# Fitting a minibinder to a bacterial peptidase domain

The target is a peptidase M15A C-terminal domain-containing protein from an Ignavibacteriales bacterium; the sequence used here may be just one domain of it. The binding site combines a partly hydrophobic helical face, neighbouring strands and flanking loops.

Target sequence: MLENLKNKLDYYKITNFTIDEITMGRIIPEQLLWNILPTIRVLQELRSKYDKPIFIESSYRSPSYNKLVKGKKKSLHLDFNAFDFTVKDKEDLTSLFLQLDIWDKEYHFQFLPKAGSMGIGFYENRFIHLDTRATLKRISPARW

Starting binder, with three helices: MTLSEARRKAFKGKPLSEVDEELVEAYAKYLYEYSEDGDDDLTPEEKKARAIRIARSVIRDLAK

Modelled complex:
């Protein structure tokens, strides 16, 4: 199961994030495993451009955990399609948010279904939420 | 008005700091238009305030 995810990560040259970082040690339902691939491909390119560590702070959330943390009922974390990530220098999050927004609007990631495929949430001085919700046919884009 | 359009206007001989409120307004309008969020309880006024706050943070960063 995770071996298959690892093979896909190698194929897409995801070199800066391990399986343990991507899953955060959570048990991922098998039918959801592939949902993270478009999102980690986006995050890997952001990491490469930023050229400093990016720390994943949240990924898959079970329904019970999502309720516990008061997450949105239709959160893309429930579908293993989302990351909350941060960096050491929190002031850099603003430019990373803008970079993701520009890339999405300009259809930089042509492996996504359309321009405006991503959900991007900016929590100033804390973290960024990133998902590729259009790959799951959710209303897109979304910004918050 | 998009952020790209606002930046193009600012480039016409004005420093970014002098056009900050125009850029903030334009970007906040864009963010509000797409303001699906993780908070089911936000009122329209709260969503607008969040969009303005984020836009100010982005524009402040660009002015550095």
């Amino acid at each position: 199961m995770l071996e298959n995810l690892k093979n896909k990560l190698d194929y897409y040259k995801i070199t800066n994030f391990t399986i343990d970082e991507i899953t955060m040690g959570r048990i991922i339902p098998e039918q959801l495993l592939w949902n993270i691939l478009p999102t980690i491909r986006v995050l890997q390119e952001l990491r490469s451009k930023y050229d400093k560590p990016i720390f994943i702070e949240s990924s898959y959330r079970s329904p019970s955990y999502n309720k516990l943390v008061k997450g949105k009922k239709k959160s893309l974390h429930l579908d293993f399609n989302a990351f909350d990530f941060t960096v050491k220098d929190k002031e850099d999050l603003t430019s990373l948010f803008l970079q993701l927004d520009i890339w999405d609007k300009e259809y930089h990631f042509q492996f996504l279904p359309k321009a405006g495929s991503m959900g991007i949430g900016f929590y100033e001085n804390r973290f960024i939420h990133l998902d590729t919700r259009a790959t799951l046919k959710r209303i897109s884009p979304a910004r918050w | 008005m998009t952020l790209s359009e606002a930046r193009r206007k600012a480039f016409k001989g004005k420093p970014l700091s002098e056009v900050d409120e125009e850029l903030v307004e334009a970007y906040a309008k864009y963010l509000y238009e797409y303001s699906e969020d993780g908070d089911d309880d936000l009122t329209p006024e709260e969503k607008k305030a969040r969009a303005i706050r984020i836009a100010r943070s982005v524009i402040r960063d660009l002015a550095k």

Every structure and binding verdict here comes from computation rather than experiment. Each variant is compared with the baseline, the best design up to that point. The binder has 64 residues, so any higher residue number belongs to the target.

## 1. R7L

Q: Is R7L, in helix 1, predicted to be a stronger binder, a weaker binder or no different?

A: A weaker binder. Neither arginine nor leucine touches the target steadily here, so the contacts leave the loss unexplained.

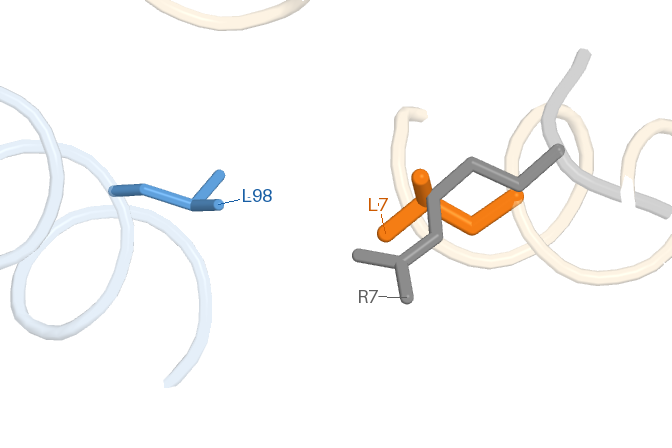
R7L near target L98, with the old side chain gray, the new one orange and target residues blue. Dashes in these pictures mark polar contacts in a single prediction; some don't hold up in repeat predictions, and the text doesn't count them.

## 2. L62Y

Q: In which direction does L62Y, in helix 3, shift predicted affinity?

A: Downward. Both side chains rest against target L98, but the hydrogen bond to target T94 passes from binder S57 to D61. The bulkier, more polar tyrosine may suit this hydrophobic spot less well.

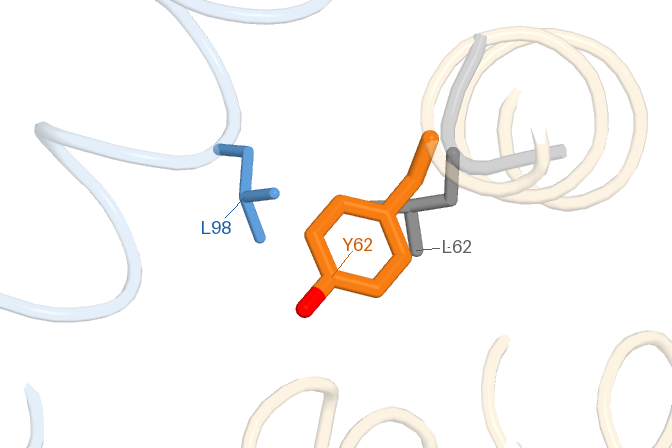
L62Y with target L98.

## 3. Y34Q

Q: Does Y34Q, in helix 2, retain, exceed or fall short of the baseline's predicted binding?

A: It falls far short. Tyrosine lies against target P141 and R143, and its backbone hydrogen-bonds to that of R143. With glutamine, the complex cannot be placed reliably. Glutamine has the same backbone atoms, so the missing ring is the likely cause.

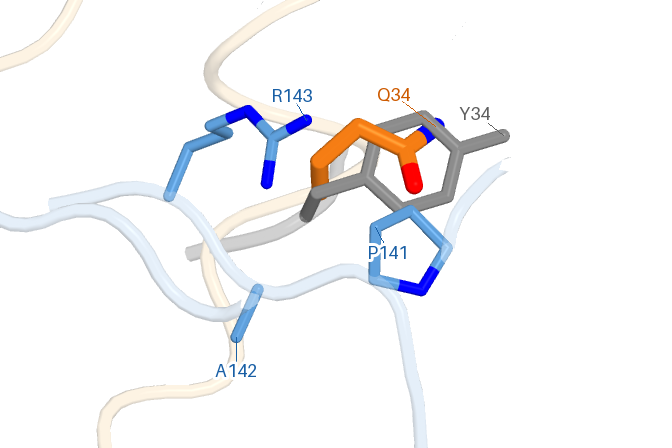
Y34Q with target P141, A142 and R143.

## 4. D61E

Q: Does D61E, in helix 3, compromise predicted binding?

A: No, it improves it. Both acids touch target T94, so no new contact explains the gain. Glutamate keeps the charge while reaching farther and favoring helices more, and either property could help. D61E joins the baseline.

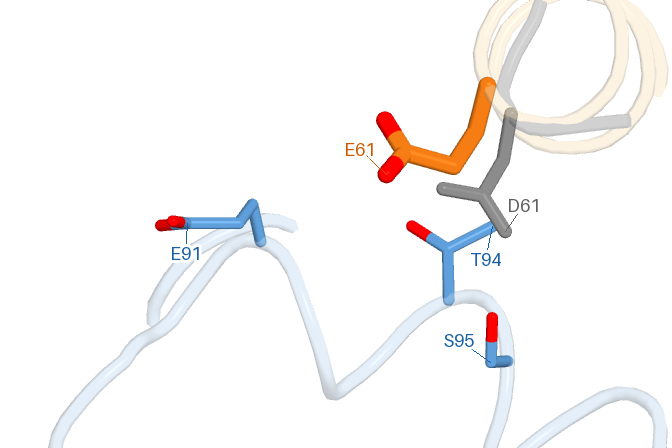
D61E with target E91, T94 and S95.

## 5. L31D

Q: Where does L31D, in helix 2, belong in the predictions: stronger, weaker or unchanged?

A: Much weaker. Leucine sits against target R143, whereas aspartate forms a salt bridge with target K105 in a shifted pose. Binder Y27 and Y30 lose their hydrogen bonds to target D101, and binder R7 ends up near the like-charged K105. One new salt bridge seems a poor trade for hydrophobic packing and the original alignment.

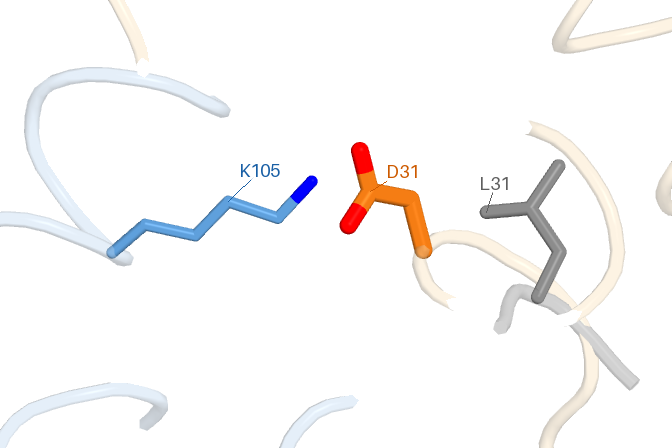
L31D with target K105, the old binder overlaid on the new pose.

## 6. R53Y

Q: Which way should we expect R53Y, in helix 3, to move affinity?

A: Down. Arginine forms a salt bridge with target E124. Tyrosine still touches and hydrogen-bonds to E124, but it is neutral, which suggests that positive charge matters opposite this acid.

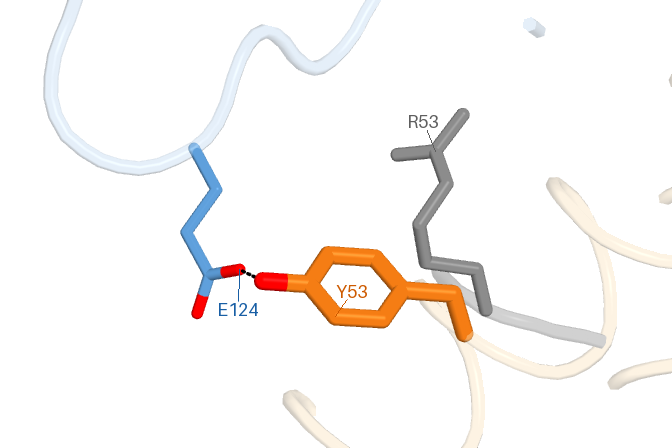
R53Y with target E124.

## 7. E36R

Q: Does E36R, in the loop after helix 2, match, exceed or trail the baseline's computed binding?

A: It exceeds it. Glutamate only grazes target R133 and A142. Arginine lies along target I139 and A142 and hydrogen-bonds to the backbone of P141. Binder D39 also gains a salt bridge with R133, and binder R53 settles against E124. The benefit could come from these contacts or from removing a negative charge from an acidic loop. E36R is carried forward.

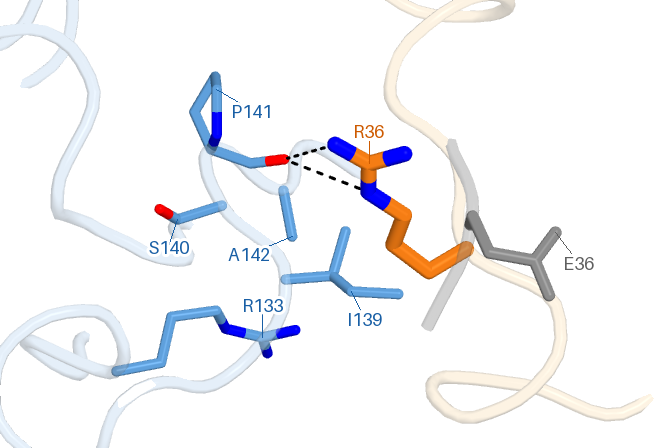
E36R with target R133 and I139 through A142.

## 8. R36F

Q: Does R36F, at the same loop position, harm predicted binding?

A: No, it roughly matches the baseline. Phenylalanine keeps none of arginine's steady contacts, and the D39 salt bridge with target R133 disappears. Meanwhile, binder D39 meets target K72 and binder L3 meets target L98. These contacts may compensate, or losing glutamate may have mattered more than gaining arginine. R36 stays.

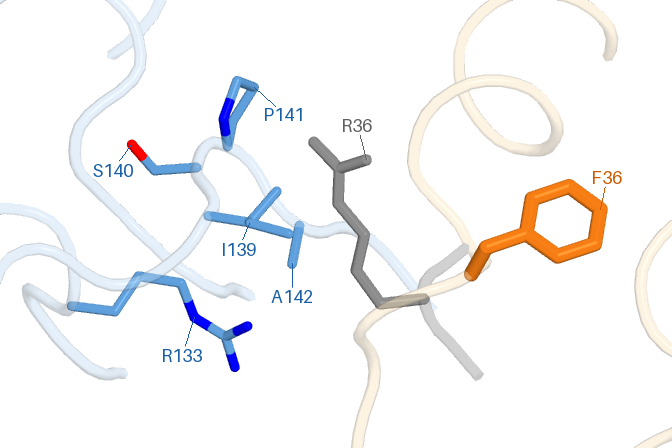
R36F with target R133 and I139 through A142.

## 9. R8Q

Q: Is R8Q, in helix 1, modelled as stronger, weaker or unchanged in binding?

A: Essentially unchanged. Neither side chain has a lasting contact with the target, and the charge appears dispensable. The baseline keeps R8.

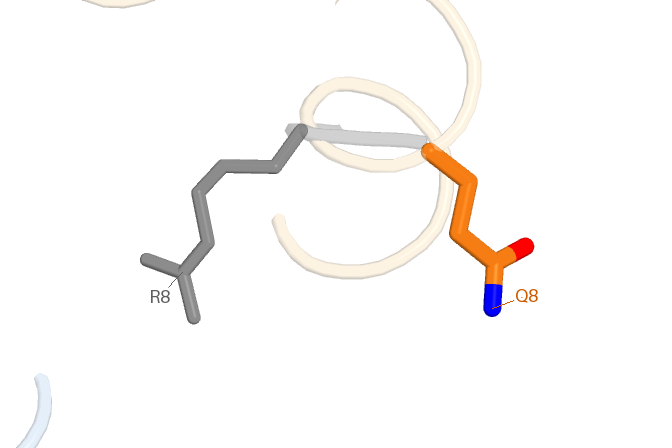
R8Q, with the old binder overlaid on the new pose and no target residue near enough to draw.

## 10. S57L

Q: In which direction does S57L, in helix 3, take computed affinity?

A: Upward. Serine hydrogen-bonds to target E124. Leucine gives up that bond and nestles against both E124 and F122. Covering an aromatic surface with a medium-sized hydrophobic side chain is plausibly worth more than the polar contact. S57L enters the baseline.

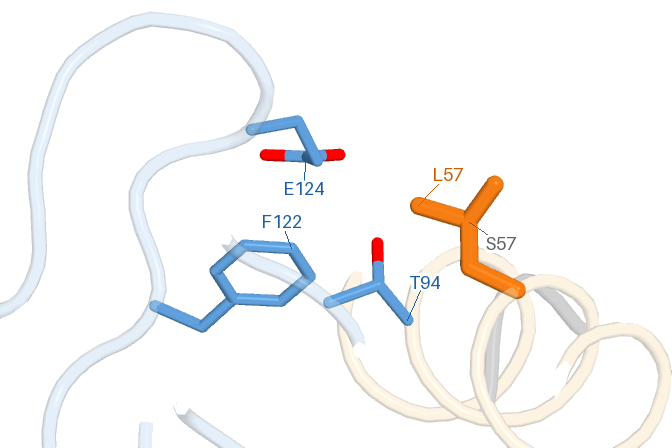
S57L with target T94, F122 and E124.

## 11. A10G

Q: Does A10G, in helix 1, retain, exceed or fall short of the baseline's expected binding?

A: It roughly retains it. Neither residue engages the target steadily. Glycine generally destabilizes helices, but no clear cost appears here. A10 remains.

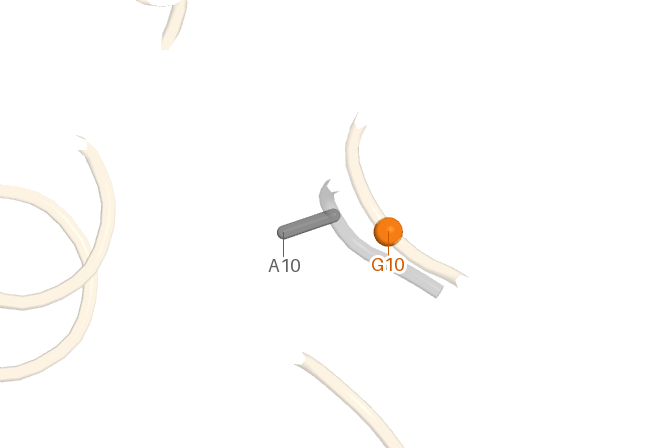
A10G, with no target residue near enough to draw.

## 12. E61N

Q: Does E61N, in helix 3, compromise modelled binding?

A: Yes, it does. Both residues touch target T94 and S95, though binder D39 loses its contact with target W144. Asparagine, like the original aspartate, is shorter than glutamate and less suited to a helix. That both do worse suggests charge alone is not the explanation.

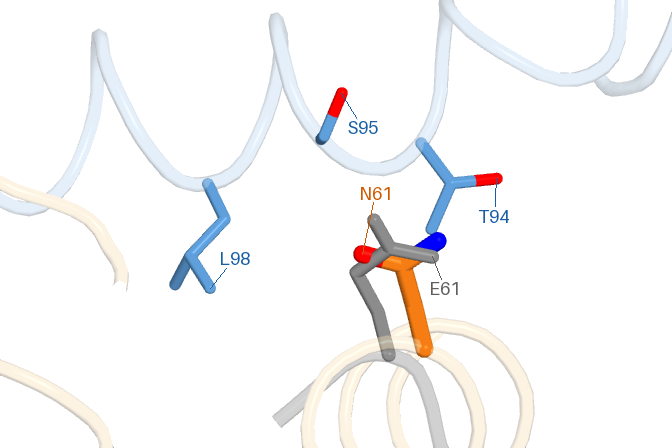
E61N with target T94, S95 and L98.

## 13. Y34W

Q: Is Y34W, in helix 2, predicted to bind more strongly, more weakly or the same?

A: More weakly. Tryptophan preserves the packing against target P141 and R143 and the backbone hydrogen bond, but loses the contact tyrosine now has with A142. Since glutamine does far worse, a ring seems valuable here, with tyrosine's shape the better fit.

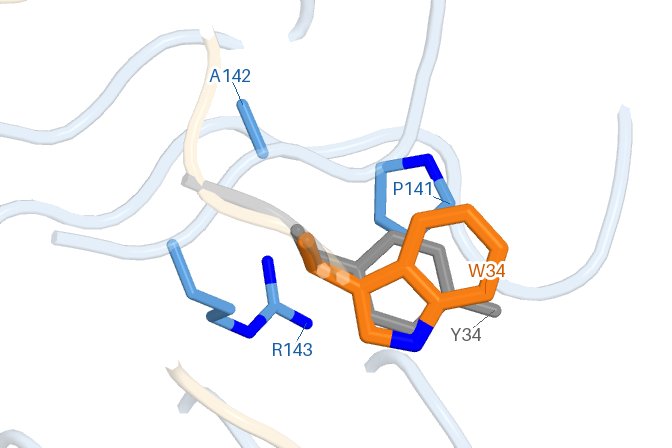
Y34W with target P141, A142 and R143.

## 14. L57F

Q: Which way does L57F, in helix 3, shift expected affinity?

A: Downward. Phenylalanine keeps leucine's contacts with target F122 and E124 and adds N125, but the pose moves. Binder V58 gains contacts with T94 and F122, while three pairs separate: Y27 from D101, L31 from F97, and R36 from A142. The ring is probably too bulky to fit without disturbing the rest of the interface.

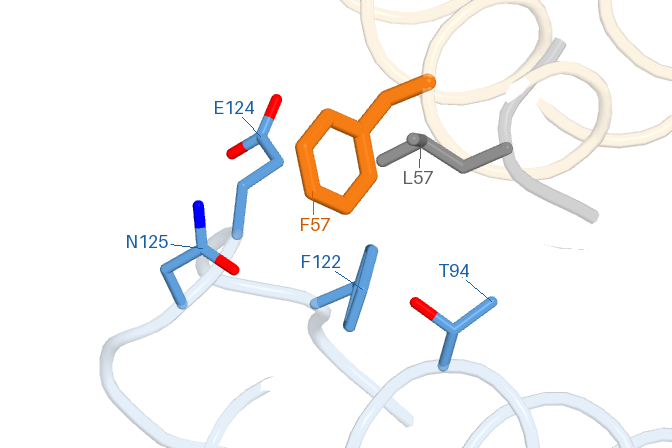
L57F with target T94, F122, E124 and N125.

## 15. Y27L

Q: Does Y27L, in helix 2, keep, surpass or fall short of the baseline's predicted binding?

A: It falls short by a wide margin. Tyrosine hydrogen-bonds to target D101. Leucine has no side-chain donor and makes no stable target contact, so the lost bond is a likely contributor.

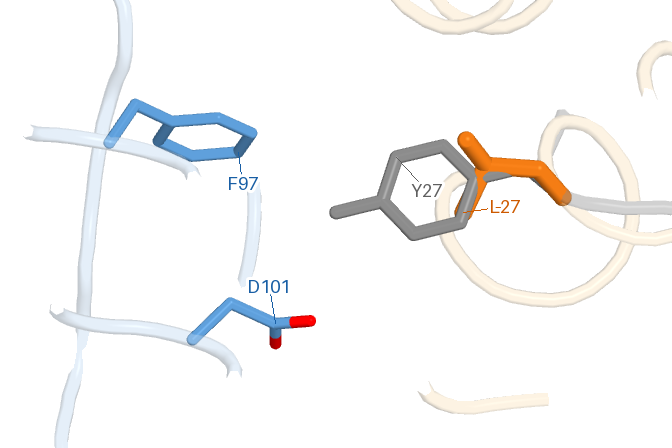
Y27L with target F97 and D101.

## 16. G38S

Q: Does G38S, in the loop after helix 2, weaken computed binding?

A: Yes. Glycine just brushes target K72, while serine leans on W144. Binder D37 moves onto target I139, and R36 loses its contacts with I139, P141 and A142. R36F gives those up without a clear penalty, so the cause may instead be a loop shape that needs glycine's flexibility.

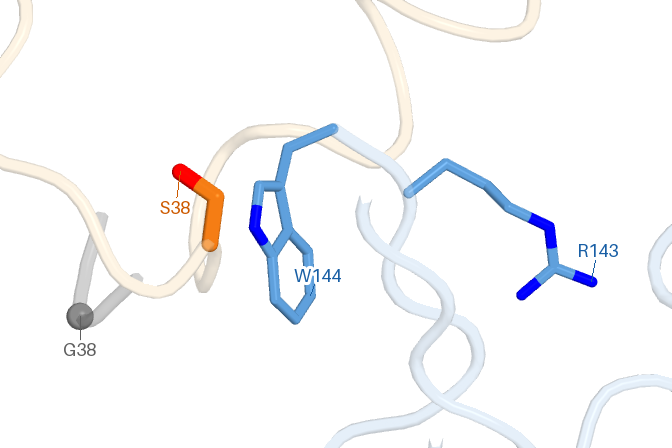
G38S with target R143 and W144, the old binder overlaid on the new pose.

## 17. Y27N

Q: Is Y27N, in helix 2, a stronger, weaker or unchanged binder in the prediction?

A: A weaker one, though the drop is smaller than for Y27L. Asparagine can donate hydrogen bonds, yet it loses tyrosine's bond to target D101 and finds no steady replacement. The position seems to need reach as well as a donor.

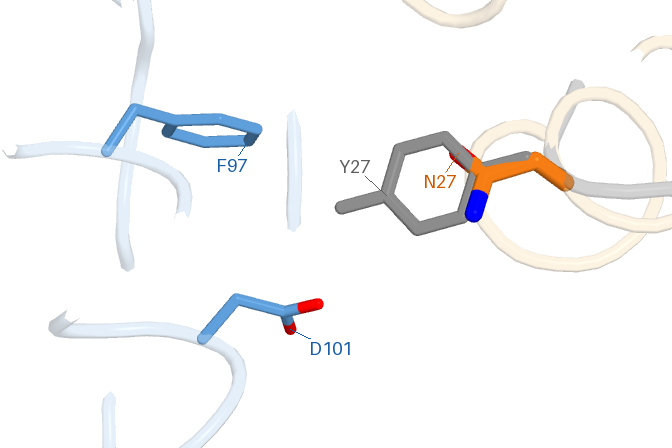
Y27N with target F97 and D101.

## What this target wants from a binder

The best design is E36R/S57L/D61E. It is predicted to bind far better than the starting design, with a confidently modelled interface.

Its sequence: MTLSEARRKAFKGKPLSEVDEELVEAYAKYLYEYSRDGDDDLTPEEKKARAIRIARLVIRELAK

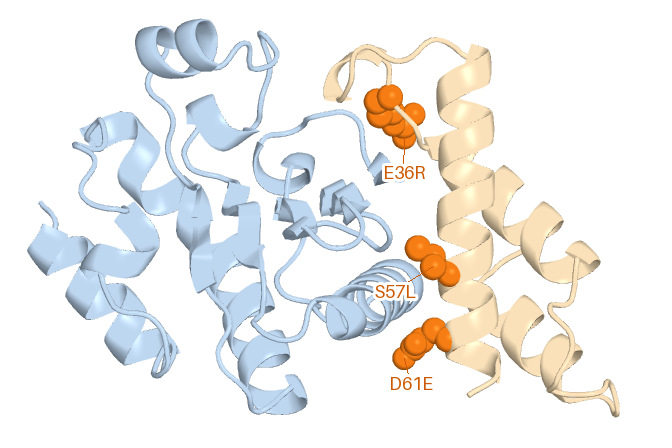
The whole final complex, with the target pale blue, the binder pale orange and the changed side chains as orange spheres.

In helix 2, the predictions favor tyrosine at 27 to reach target D101, leucine at 31 against F97 and R143, and tyrosine at 34 along P141 to R143. Binder Y30, never mutated here, hydrogen-bonds to both D101 and R143.

In helix 3, they favor arginine at 53 opposite target E124, leucine at 57 against F122, glutamate at 61 beside T94 and S95, and leucine at 62 against L98. Binder I54 and V58, also untested, add hydrophobic packing.

In the connecting loop, they favor glycine at 38 and arginine over glutamate at 36, although phenylalanine does about as well there. The loop's D39 and D41 pair with target R133 and K72.

The predictions argue against larger rings at 34, 57 and 62, shorter side chains at 27, 34 and 61, an acid at 31, and removing arginine's charge at 53. Helix 1 tolerates R8Q and A10G but not R7L, so even a position without steady target contact can matter.